Biochemist: The target is a peptidase S9 prolyl oligopeptidase catalytic domain-containing protein from unclassified Candidatus Omnitrophota, possibly just one domain of it: MLVAVLNGCAFAPSRAPTVAPKPLPAEIAAYYSYSPRTATPTVQLVRERRAFREYLVQFPLSTSGFEPTEPVVEFEWMESKMPGRRPAILVNPILGGDYPLERGICRYFAARGFHVALIHRKTLKISPEHQVERIELLLRQGILRIRQIVDWMSEQERIDPQRLGSFGISMGGIAGVMSSAVEPRFRAHVVALAGGSIPDILMTSRDSLLTKPRKRYLERNGMDLATMDRLLREHIKTDPIALAPYADTRRMLMFVALADRTIGARNGLRLWRELGKPKTTFMFLGHYTAYFSLPYLKYESLRFFRRTL

The starting design is this minibinder: MDRLFDLWYFLFNDTPDKDDPDYKKYRKVFDYLIKKYPDPGEGLKKFFDFTFYEFFFGVSFDEFLKNN

Co-folded model of the target and the binder:
């Protein structure tokens, strides 16, 4: 009741059939390819809980044709104690922080019969001292990280590799859209508070989380907005709008905030349209006021994964 | 206040677990803020303010307190 009141003005989701994704072009598939893993992953038990076990998993990131800046794949693995081969959910983190929001959501799912992976992003720093090309490198290797965690999950006896889902909020939602295009082993996706393109978000956001680093970047590099805009569009290939035609939206649940200042409602609606208008809950709350709708979003996502995985 | 904290923890995490380091962390923060202010409502507001900044900006409790 309180959660429903805080979500206030949510619309009924669209029921229009989603279109099958276009085949992924070989050039794009090659761009996100990687060499097979050669090292045995380390799996360290961190804690035993009543319904699941928590591990830290690490292995080298494998690449083909470039040097990664974050060479270790690391994620928290929450293994359900329920018997049999179980579905698994991969959770992409938001930008920044130490993942307390995502970890709470992961525990909620793991207590309810899902295996859960929470991806770590240890060294993602958007810094005014770095060139625009570094943003693309960080995005590209992030996709490779997701794909290699799926490799690891698919090897686990307790996981059903046909029932993998992805979940993400904000930057994690953007990553979820992109992985739905380039990682076909996912069956279902929850995408919350995402948008596109990444250059549009960076250039049009009204949130100090983005405007202050942008201002510092422009000042440090002696650059005007028009030049930054051109460079971003020239170098950023790993983008949810660019990949949207190939995204698998057949089992996708979106949440879009219509008063969002960080991503921007226009950018959120654009992504929704470019994905072919998948099933969506529209919320008349801003990006940060969505904080008080998190319990609702968590519950609806659980219901969705129970139906689709 | 104990019931309110456990409700918040359930909503934003899951079933309260007194042996969990995250539960202990948030419990300690909650109790500190409730006692710090004569009006318990102000302590509760500060708790929501802190968790908002932690969730979205990665601000530690020590950093949050510095700006009080």
């Amino acid at each position: 009741m309180l959660v429903a009141v805080l979500n206030g003005c949510a619309f009924a989701p669209s029921r229009a059939p989603t279109v099958a994704p276009k085949p992924l072009p070989a050039e794009i598939a090659a761009y996100y390819s990687y060499s097979p893993r050669t090292a045995t992953p380390t799996v360290q038990l961190v804690r035993e809980r009543r319904a699941f076990r928590e591990y830290l998993v690490q292995f080298p990131l494998s690449t083909s044709g470039f040097e990664p800046t974050e060479p270790v794949v690391e994620f928290e693995w929450m293994e359900s104690k329920m018997p049999g081969r179980r579905p698994a959910i991969l959770v992409n983190p938001i930008l920044g922080g130490d993942y307390p929001l995502e970890r709470g959501i992961c525990r909620y799912f793991a207590a309810r019969g899902f295996h859960v992976a929470l991806i770590h992003r240890k060294t993602l720093k958007i810094s005014p001292e770095h060139q625009v090309e570094r943003i693309e490198l960080l995005l590209r290797q992030g996709i490779l990280r997701i794909r290699q965690i799926v490799d690891w999950m698919s090897e686990q006896e307790r996981i059903d590799p046909q029932r993998l889902g992805s979940f993400g909020i904000s930057m994690g939602g953007i990553a979820g859209v992109m992985s739905s295009a380039v990682e076909p082993r996912f069956r279902a996706h929850v995408v919350a508070l995402a948008g596109g393109s990444i250059p549009d978000i960076l250039m049009t956001s009204r949130d100090s989380l983005l405007t202050k680093p942008r201002k510092r970047y422009l000042e440090r590099n002696g650059m005007d907005l028009a030049t930054m805009d051109r460079l971003l569009r020239e170098h950023i290939k790993t983008d949810p709008i660019a990949l949207a035609p190939y995204a698998d939206t057949r089992r996708m649940l979106m949440f879009v905030a219509l008063a969002d200042r960080t991503i921007g409602a226009r950018n959120g609606l654009r992504l929704w349209r470019e994905l072919g208008k998948p099933k969506t809950t529209f919320m008349f709350l801003g990006h940060y006021t969505a904080y008080f709708s998190l319990p609702y979003l968590k519950y609806e996502s659980l219901r969705f994964f129970r139906r689709t995985l | 206040m104990d019931r309110l904290f456990d409700l918040w923890y359930f909503l934003f995490n899951d079933t309260p677990d007194k042996d969990d380091p995250d539960y202990k962390k948030y419990r300690k923060v909650f109790d500190y803020l409730i006692k710090k202010y004569p009006d318990p409502g102000e302590g509760l507001k500060k708790f929501f303010d802190f968790t908002f900044y932690e969730f979205f900006f990665g601000v530690s409790f020590d950093e949050f307190l510095k700006n009080n």

Structural biologist: All the structures and binding effects here are computed, and none is measured.

Biochemist: Could you check whether F12I with F52M is predicted to give the target a stronger partner than the starting design?

Structural biologist: No, a weaker one, so the start remains the running best. The binder's F12, in helix 1, rests against target Y291, L294 and P295, while its F52, in helix 3, touches target Y288. The mutant cannot be placed reliably. Losing broad aromatic faces may leave this surface poorly covered, but either substitution could be responsible.

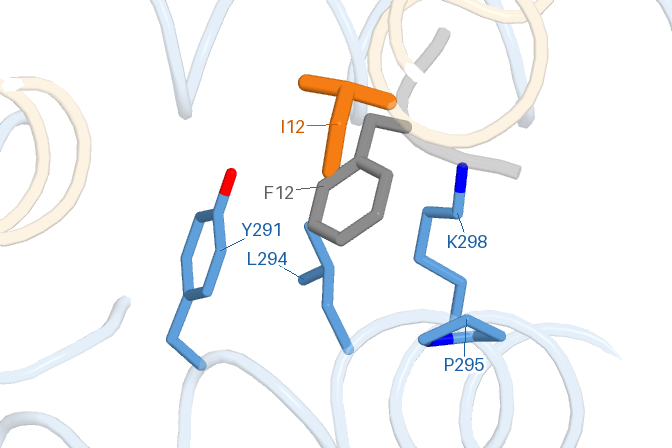
F12I near target Y291, L294, P295 and K298, with the old side chain gray, the new one orange and target residues blue. Each close-up shows one of several predicted models, with close polar atoms joined by dashes; the text counts only contacts that most of the models share.

Biochemist: Characterise the binding outcome of P21L with F55Y.

Structural biologist: Impaired predicted binding, so both are dropped. Binder P21, in helix 2, lies against target R47, and binder F55, in helix 3, meets target P100, L101 and Y291. No dependable pose emerges. Tyrosine may bring a hydroxyl into greasy surroundings, and replacing proline could loosen the local backbone.

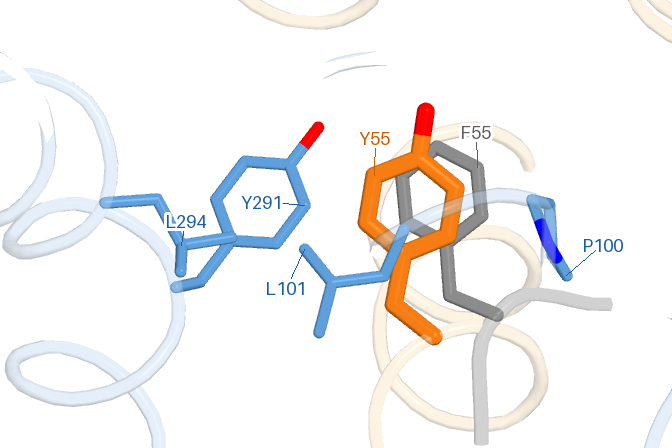
F55Y beside target P100, L101, Y291 and L294.

Biochemist: What's the binding verdict on L11I with D20L?

Structural biologist: Indifferent: no real change is predicted, and the running best stands. In binder helix 1, I11 keeps the backbone hydrogen bond to target K298 but loses leucine's contact with P295. In the binder's loop, L20 gives up salt bridges to target R49 and R107 and leans on R47. Binder N13 shifts its backbone bond from target K298 to R107. The new contacts may offset the losses, or those salt bridges may be dispensable.

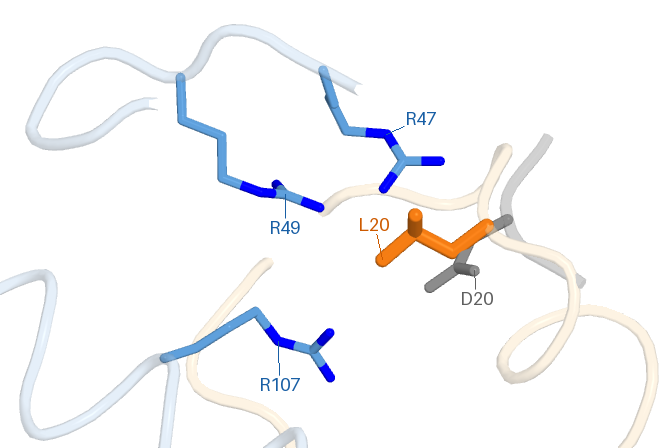
D20L with target R47, R49 and R107, the old binder superimposed on the new pose.

Biochemist: Should D14S with D20V give the target a stronger partner than the running best?

Structural biologist: No, a weaker one by prediction, and neither is kept. Binder D14, in the loop, touches target Y108 and pairs with R112, while binder D20 pairs with target R49 and R107. The mutant's placement is uncertain. Since losing D20 was tolerated earlier, I suspect D14S, or the removal of both negative charges facing these arginines.

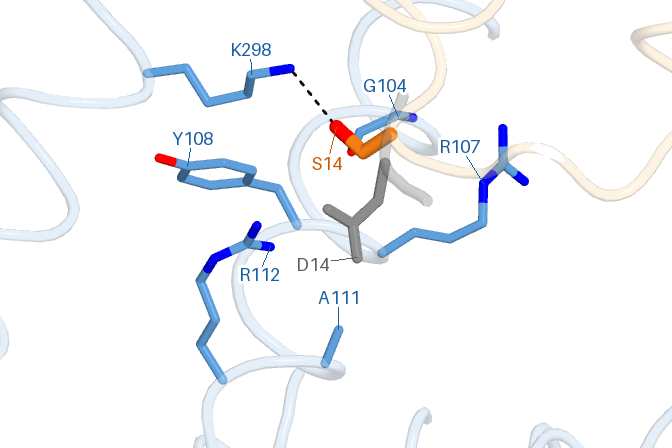
D14S among target G104, R107, Y108, A111, R112 and K298.

Biochemist: Characterise the binding outcome of P21W with D22E.

Structural biologist: Impaired binding in the model, so we keep the start. In helix 2, binder P21 touches target R47 and binder D22 forms a salt bridge with target R107. The mutant has no trustworthy pose. Glutamate retains the charge but reaches farther, which may misalign the pair. This is also another weaker mutant lacking P21, whose rigidity could matter.

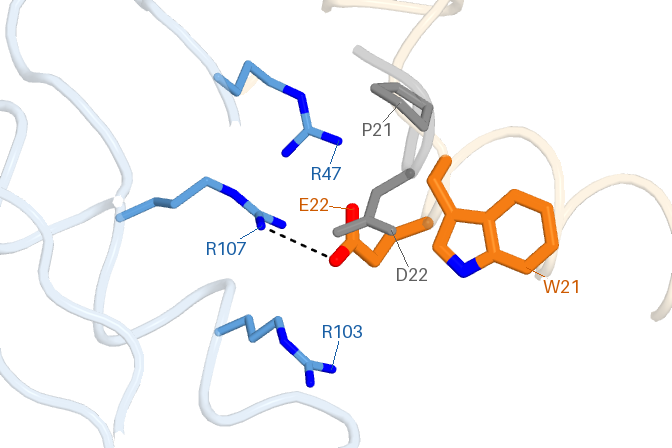
D22E and P21W near target R47, R103 and R107.

Biochemist: What's the binding verdict on F10M with F55I?

Structural biologist: Unfavorable: weaker predicted binding, and both are discarded. Binder F10, in helix 1, bonds to target K298 through its backbone, which methionine could also do. The pose is unresolved, but I lean toward F55I as the cause: isoleucine is greasy, yet lacks a flat ring to span target P100, L101 and Y291.

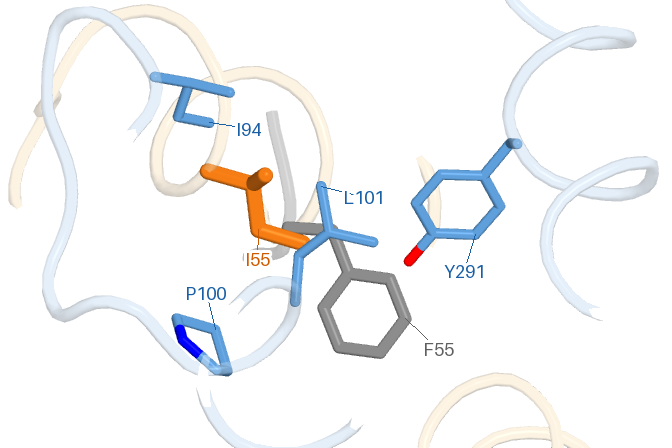
F55I with target I94, P100, L101 and Y291.

Biochemist: Could you check whether P21N, T51D and E54D together make a stronger partner than the running best?

Structural biologist: No, a far weaker one is predicted, so none is retained. In helix 3, binder T51 hydrogen-bonds to target Y291 and binder E54 lies against target P100. No convincing arrangement is found for the mutant. Short, charged aspartates probably suit this largely nonpolar surface poorly, though the binder also loses P21 again.

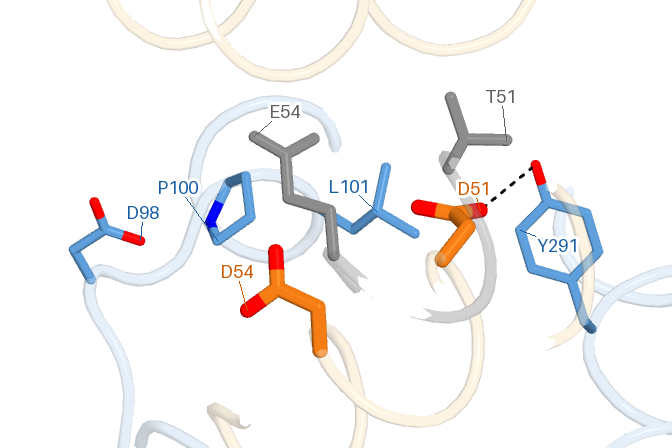
E54D and T51D near target D98, P100, L101 and Y291.

Biochemist: Characterise the binding outcome of R3F, L11W and F55M together.

Structural biologist: Impaired computed binding, leaving the running best as it is. Binder R3, in helix 1, has no lasting target contact, whereas binder L11 touches target P295 and bonds to K298 through its backbone. Tryptophan may crowd that spot, and methionine removes the ring at binder position 55. With no reliable pose, I cannot separate these effects.

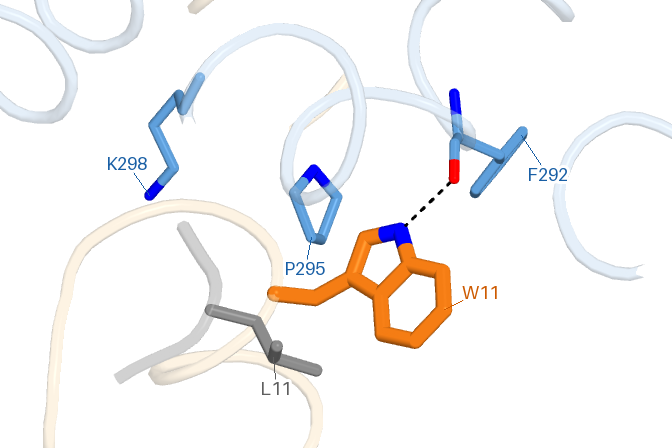
L11W beside target F292, P295 and K298.

Biochemist: What's the binding verdict on F57K?

Structural biologist: Favorable: stronger predicted binding, and this mutant becomes the running best. Binder F57, in helix 3, touches target L209, while the lysine instead forms a salt bridge with target D207. As the only substitution, it earns the credit. A flexible, positive side chain seems to suit a position within reach of an acid better than a ring does.

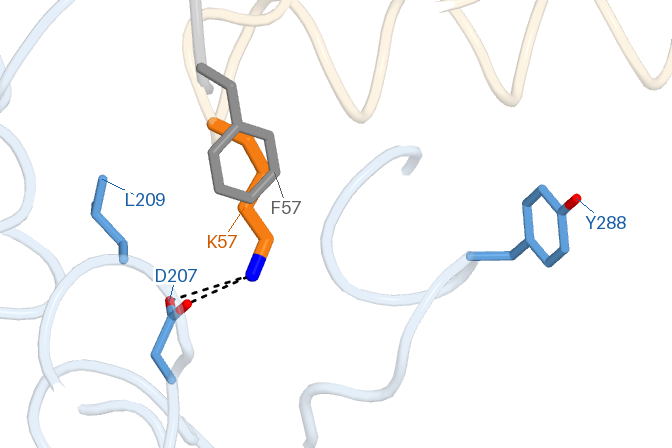
F57K near target D207, L209 and Y288.

Biochemist: Do D14N, T15D and T51S together give the target a stronger partner than the running best?

Structural biologist: Yes, a stronger predicted partner, and all three carry forward. In the binder's loop, N14 stays against target Y108, trades the R112 salt bridge for a hydrogen bond, and adds a bond to R107's backbone. Binder D15 takes over the salt bridge with target R112, where threonine had no stable contact. Binder S51 preserves the hydroxyl and its bond to target Y291. Moving the charge along may let both loop residues contribute, but helix 3 contacts also shift, and no substitution is isolated.

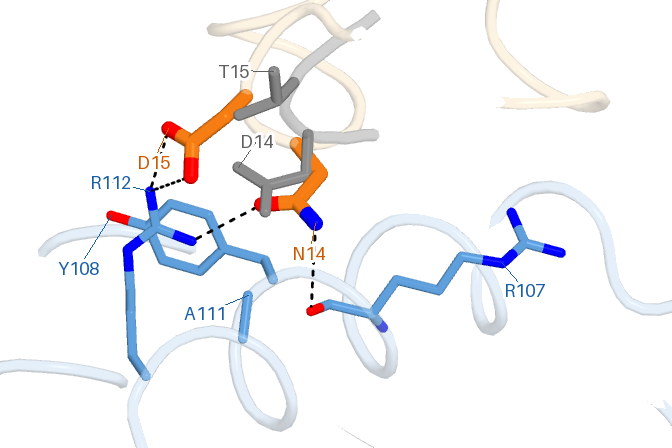
D14N and T15D with target R107, Y108, A111 and R112.

Biochemist: Characterise the binding outcome of N14L with F55G.

Structural biologist: Severely impaired predicted binding, so neither stays. Leucine cannot make binder N14's side-chain hydrogen bonds near target R107 and R112. Glycine strips away the ring that binder F55 sets against target P100, L101, Y291 and L294, and it tends to destabilise helices. Either could explain why the mutant finds no clear pose.

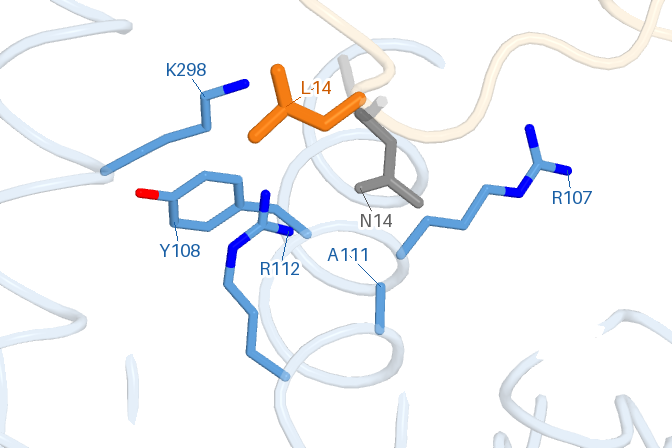
N14L among target R107, Y108, A111, R112 and K298.

Biochemist: What's the binding verdict on N13L with V29A?

Structural biologist: Favorable: stronger binding is computed, giving a new running best. Binder L13, in helix 1, keeps asparagine's contact with target G104 and the backbone bond to K298, and also reaches L101. Binder position 29, in helix 2, has no persistent target contact either way. Extra nonpolar contact plausibly outweighs the loss of binder N14's hydrogen bonds and binder D22's salt bridge to target R49, though V29A could help indirectly.

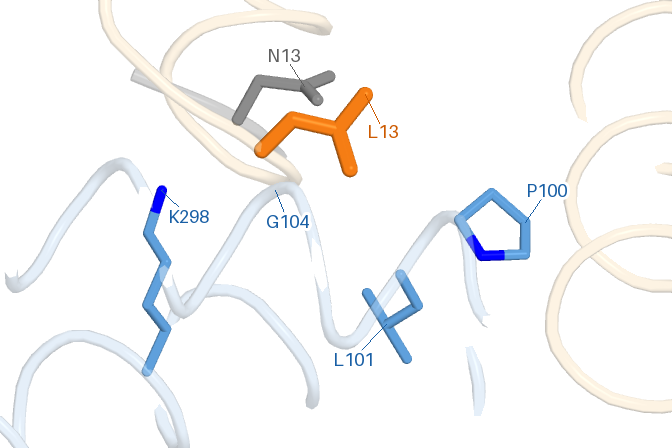
N13L near target P100, L101, G104 and K298.

Biochemist: Could you check whether D19L with F55L makes a stronger partner than the running best?

Structural biologist: No, a much weaker one in the prediction, and both are set aside. Binder D19, in the loop, bonds to target R47 through its backbone, and leucine might alter that loop's shape. The mutant cannot be positioned with confidence. Every replacement of binder F55 so far comes in a weaker mutant, suggesting that target P100, L101 and Y291 prefer a plain phenyl ring, although other substitutions always accompany it.

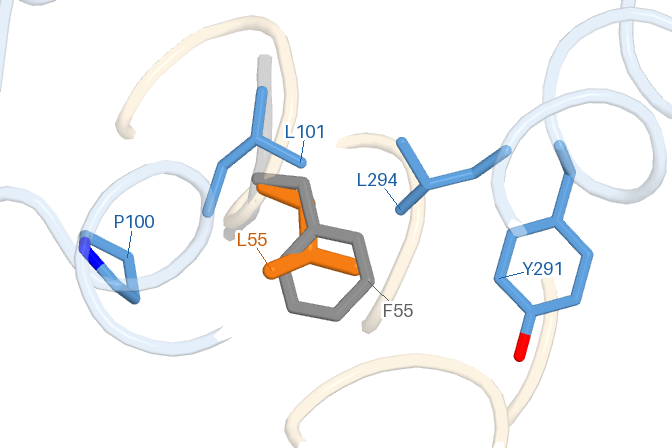
F55L beside target P100, L101, Y291 and L294.

Biochemist: Characterise the binding outcome of S51A with E54M.

Structural biologist: Greatly impaired predicted binding, so the running best holds. Binder A51 still touches target Y291 but cannot hydrogen-bond to it, and binder M54 lies against target P100 as glutamate did. The lost hydroxyl is the likeliest cause. Binder D17 and D20 gain salt bridges to target R49 and R107 respectively, apparently without compensating.

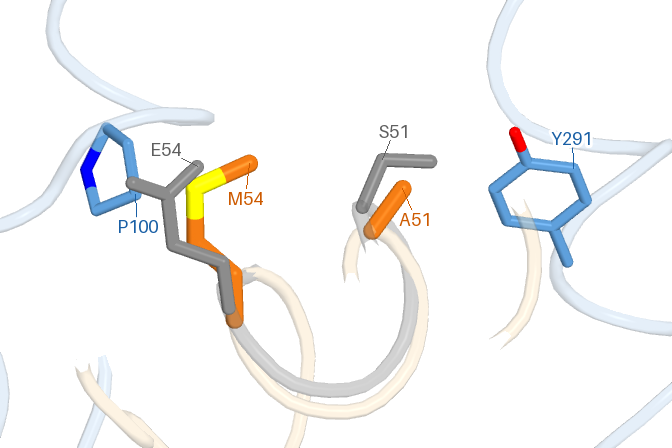
S51A and E54M with target P100 and Y291.

Biochemist: What's the binding verdict on F52R with E54M?

Structural biologist: Favorable: stronger modelled binding, and both join the running best. Binder F52 touches target H287 and Y291, whereas arginine lies against Y288 and Y291, where its flat, charged tip may suit the aromatic rings. Binder M54 offers target P100 a nonpolar neighbour. The same loop salt bridges appear as in the previous mutant, and binder L13 loses touch with target L101. Since E54M is in both mutants, the contrast points to keeping S51, adding R52, or both.

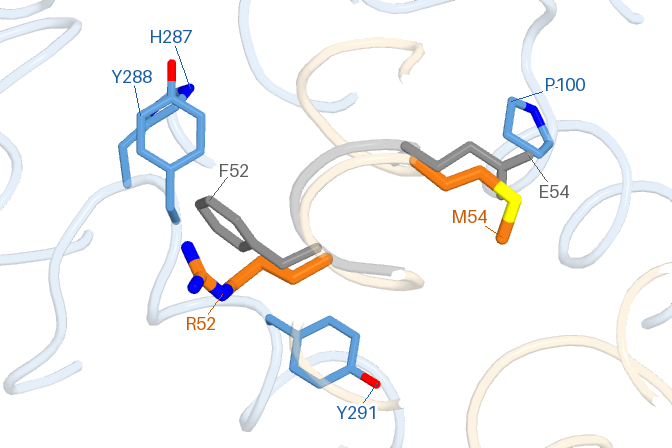
F52R and E54M near target P100, H287, Y288 and Y291.

Biochemist: Does F12V with L13A give the target a stronger partner than the running best?

Structural biologist: No, a far weaker predicted partner, so both are rejected. Binder F12 covers target Y291, L294 and P295, and binder L13 sits against target G104. No credible pose remains. Shrinking both probably leaves helix 1 too little surface to grip with, consistent with the earlier mutant containing F12I.

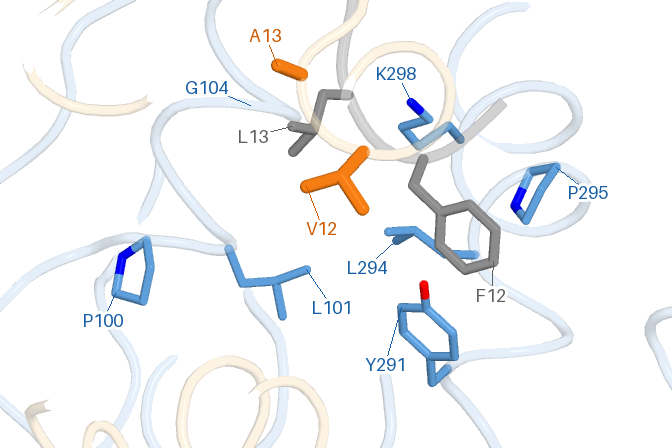
F12V and L13A among target P100, L101, G104, Y291, L294, P295 and K298.

Biochemist: Which design is best overall?

Structural biologist: The one carrying N13L, D14N, T15D, V29A, T51S, F52R, E54M and F57K, predicted with a confident interface to bind far better than the start: MDRLFDLWYFLFLNDPDKDDPDYKKYRKAFDYLIKKYPDPGEGLKKFFDFSRYMFFKGVSFDEFLKNN

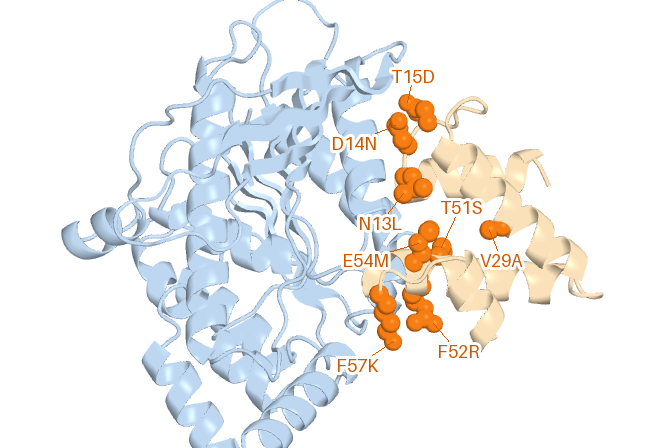
The final complex, with the target pale blue, the binder pale orange and side chains that differ from the start as orange spheres.

Biochemist: What does this target want from a binder?

Structural biologist: The predictions favor phenylalanines at binder positions 12, 55 and 56, covering the target surface formed by P100, L101, Y288, Y291, L294 and P295. Around them, they favor leucine at binder positions 11 and 13, a small hydroxyl at 51 for target Y291, and arginine at 52 with methionine at 54. Backbone bonds from helix 1 hold target K298. Lysine is preferred at binder position 57, though in the final model it rests against target Y288 rather than pairing with D207.

Facing target R49, R107 and R112, the models favor a polar, acidic stretch: binder N14, with aspartates at 15, 17, 20 and 22. They argue against replacing binder F12 or F55, removing the hydroxyl at 51, stripping the loop of polar groups or disturbing P21, though each warning rests on mutants with more than one substitution.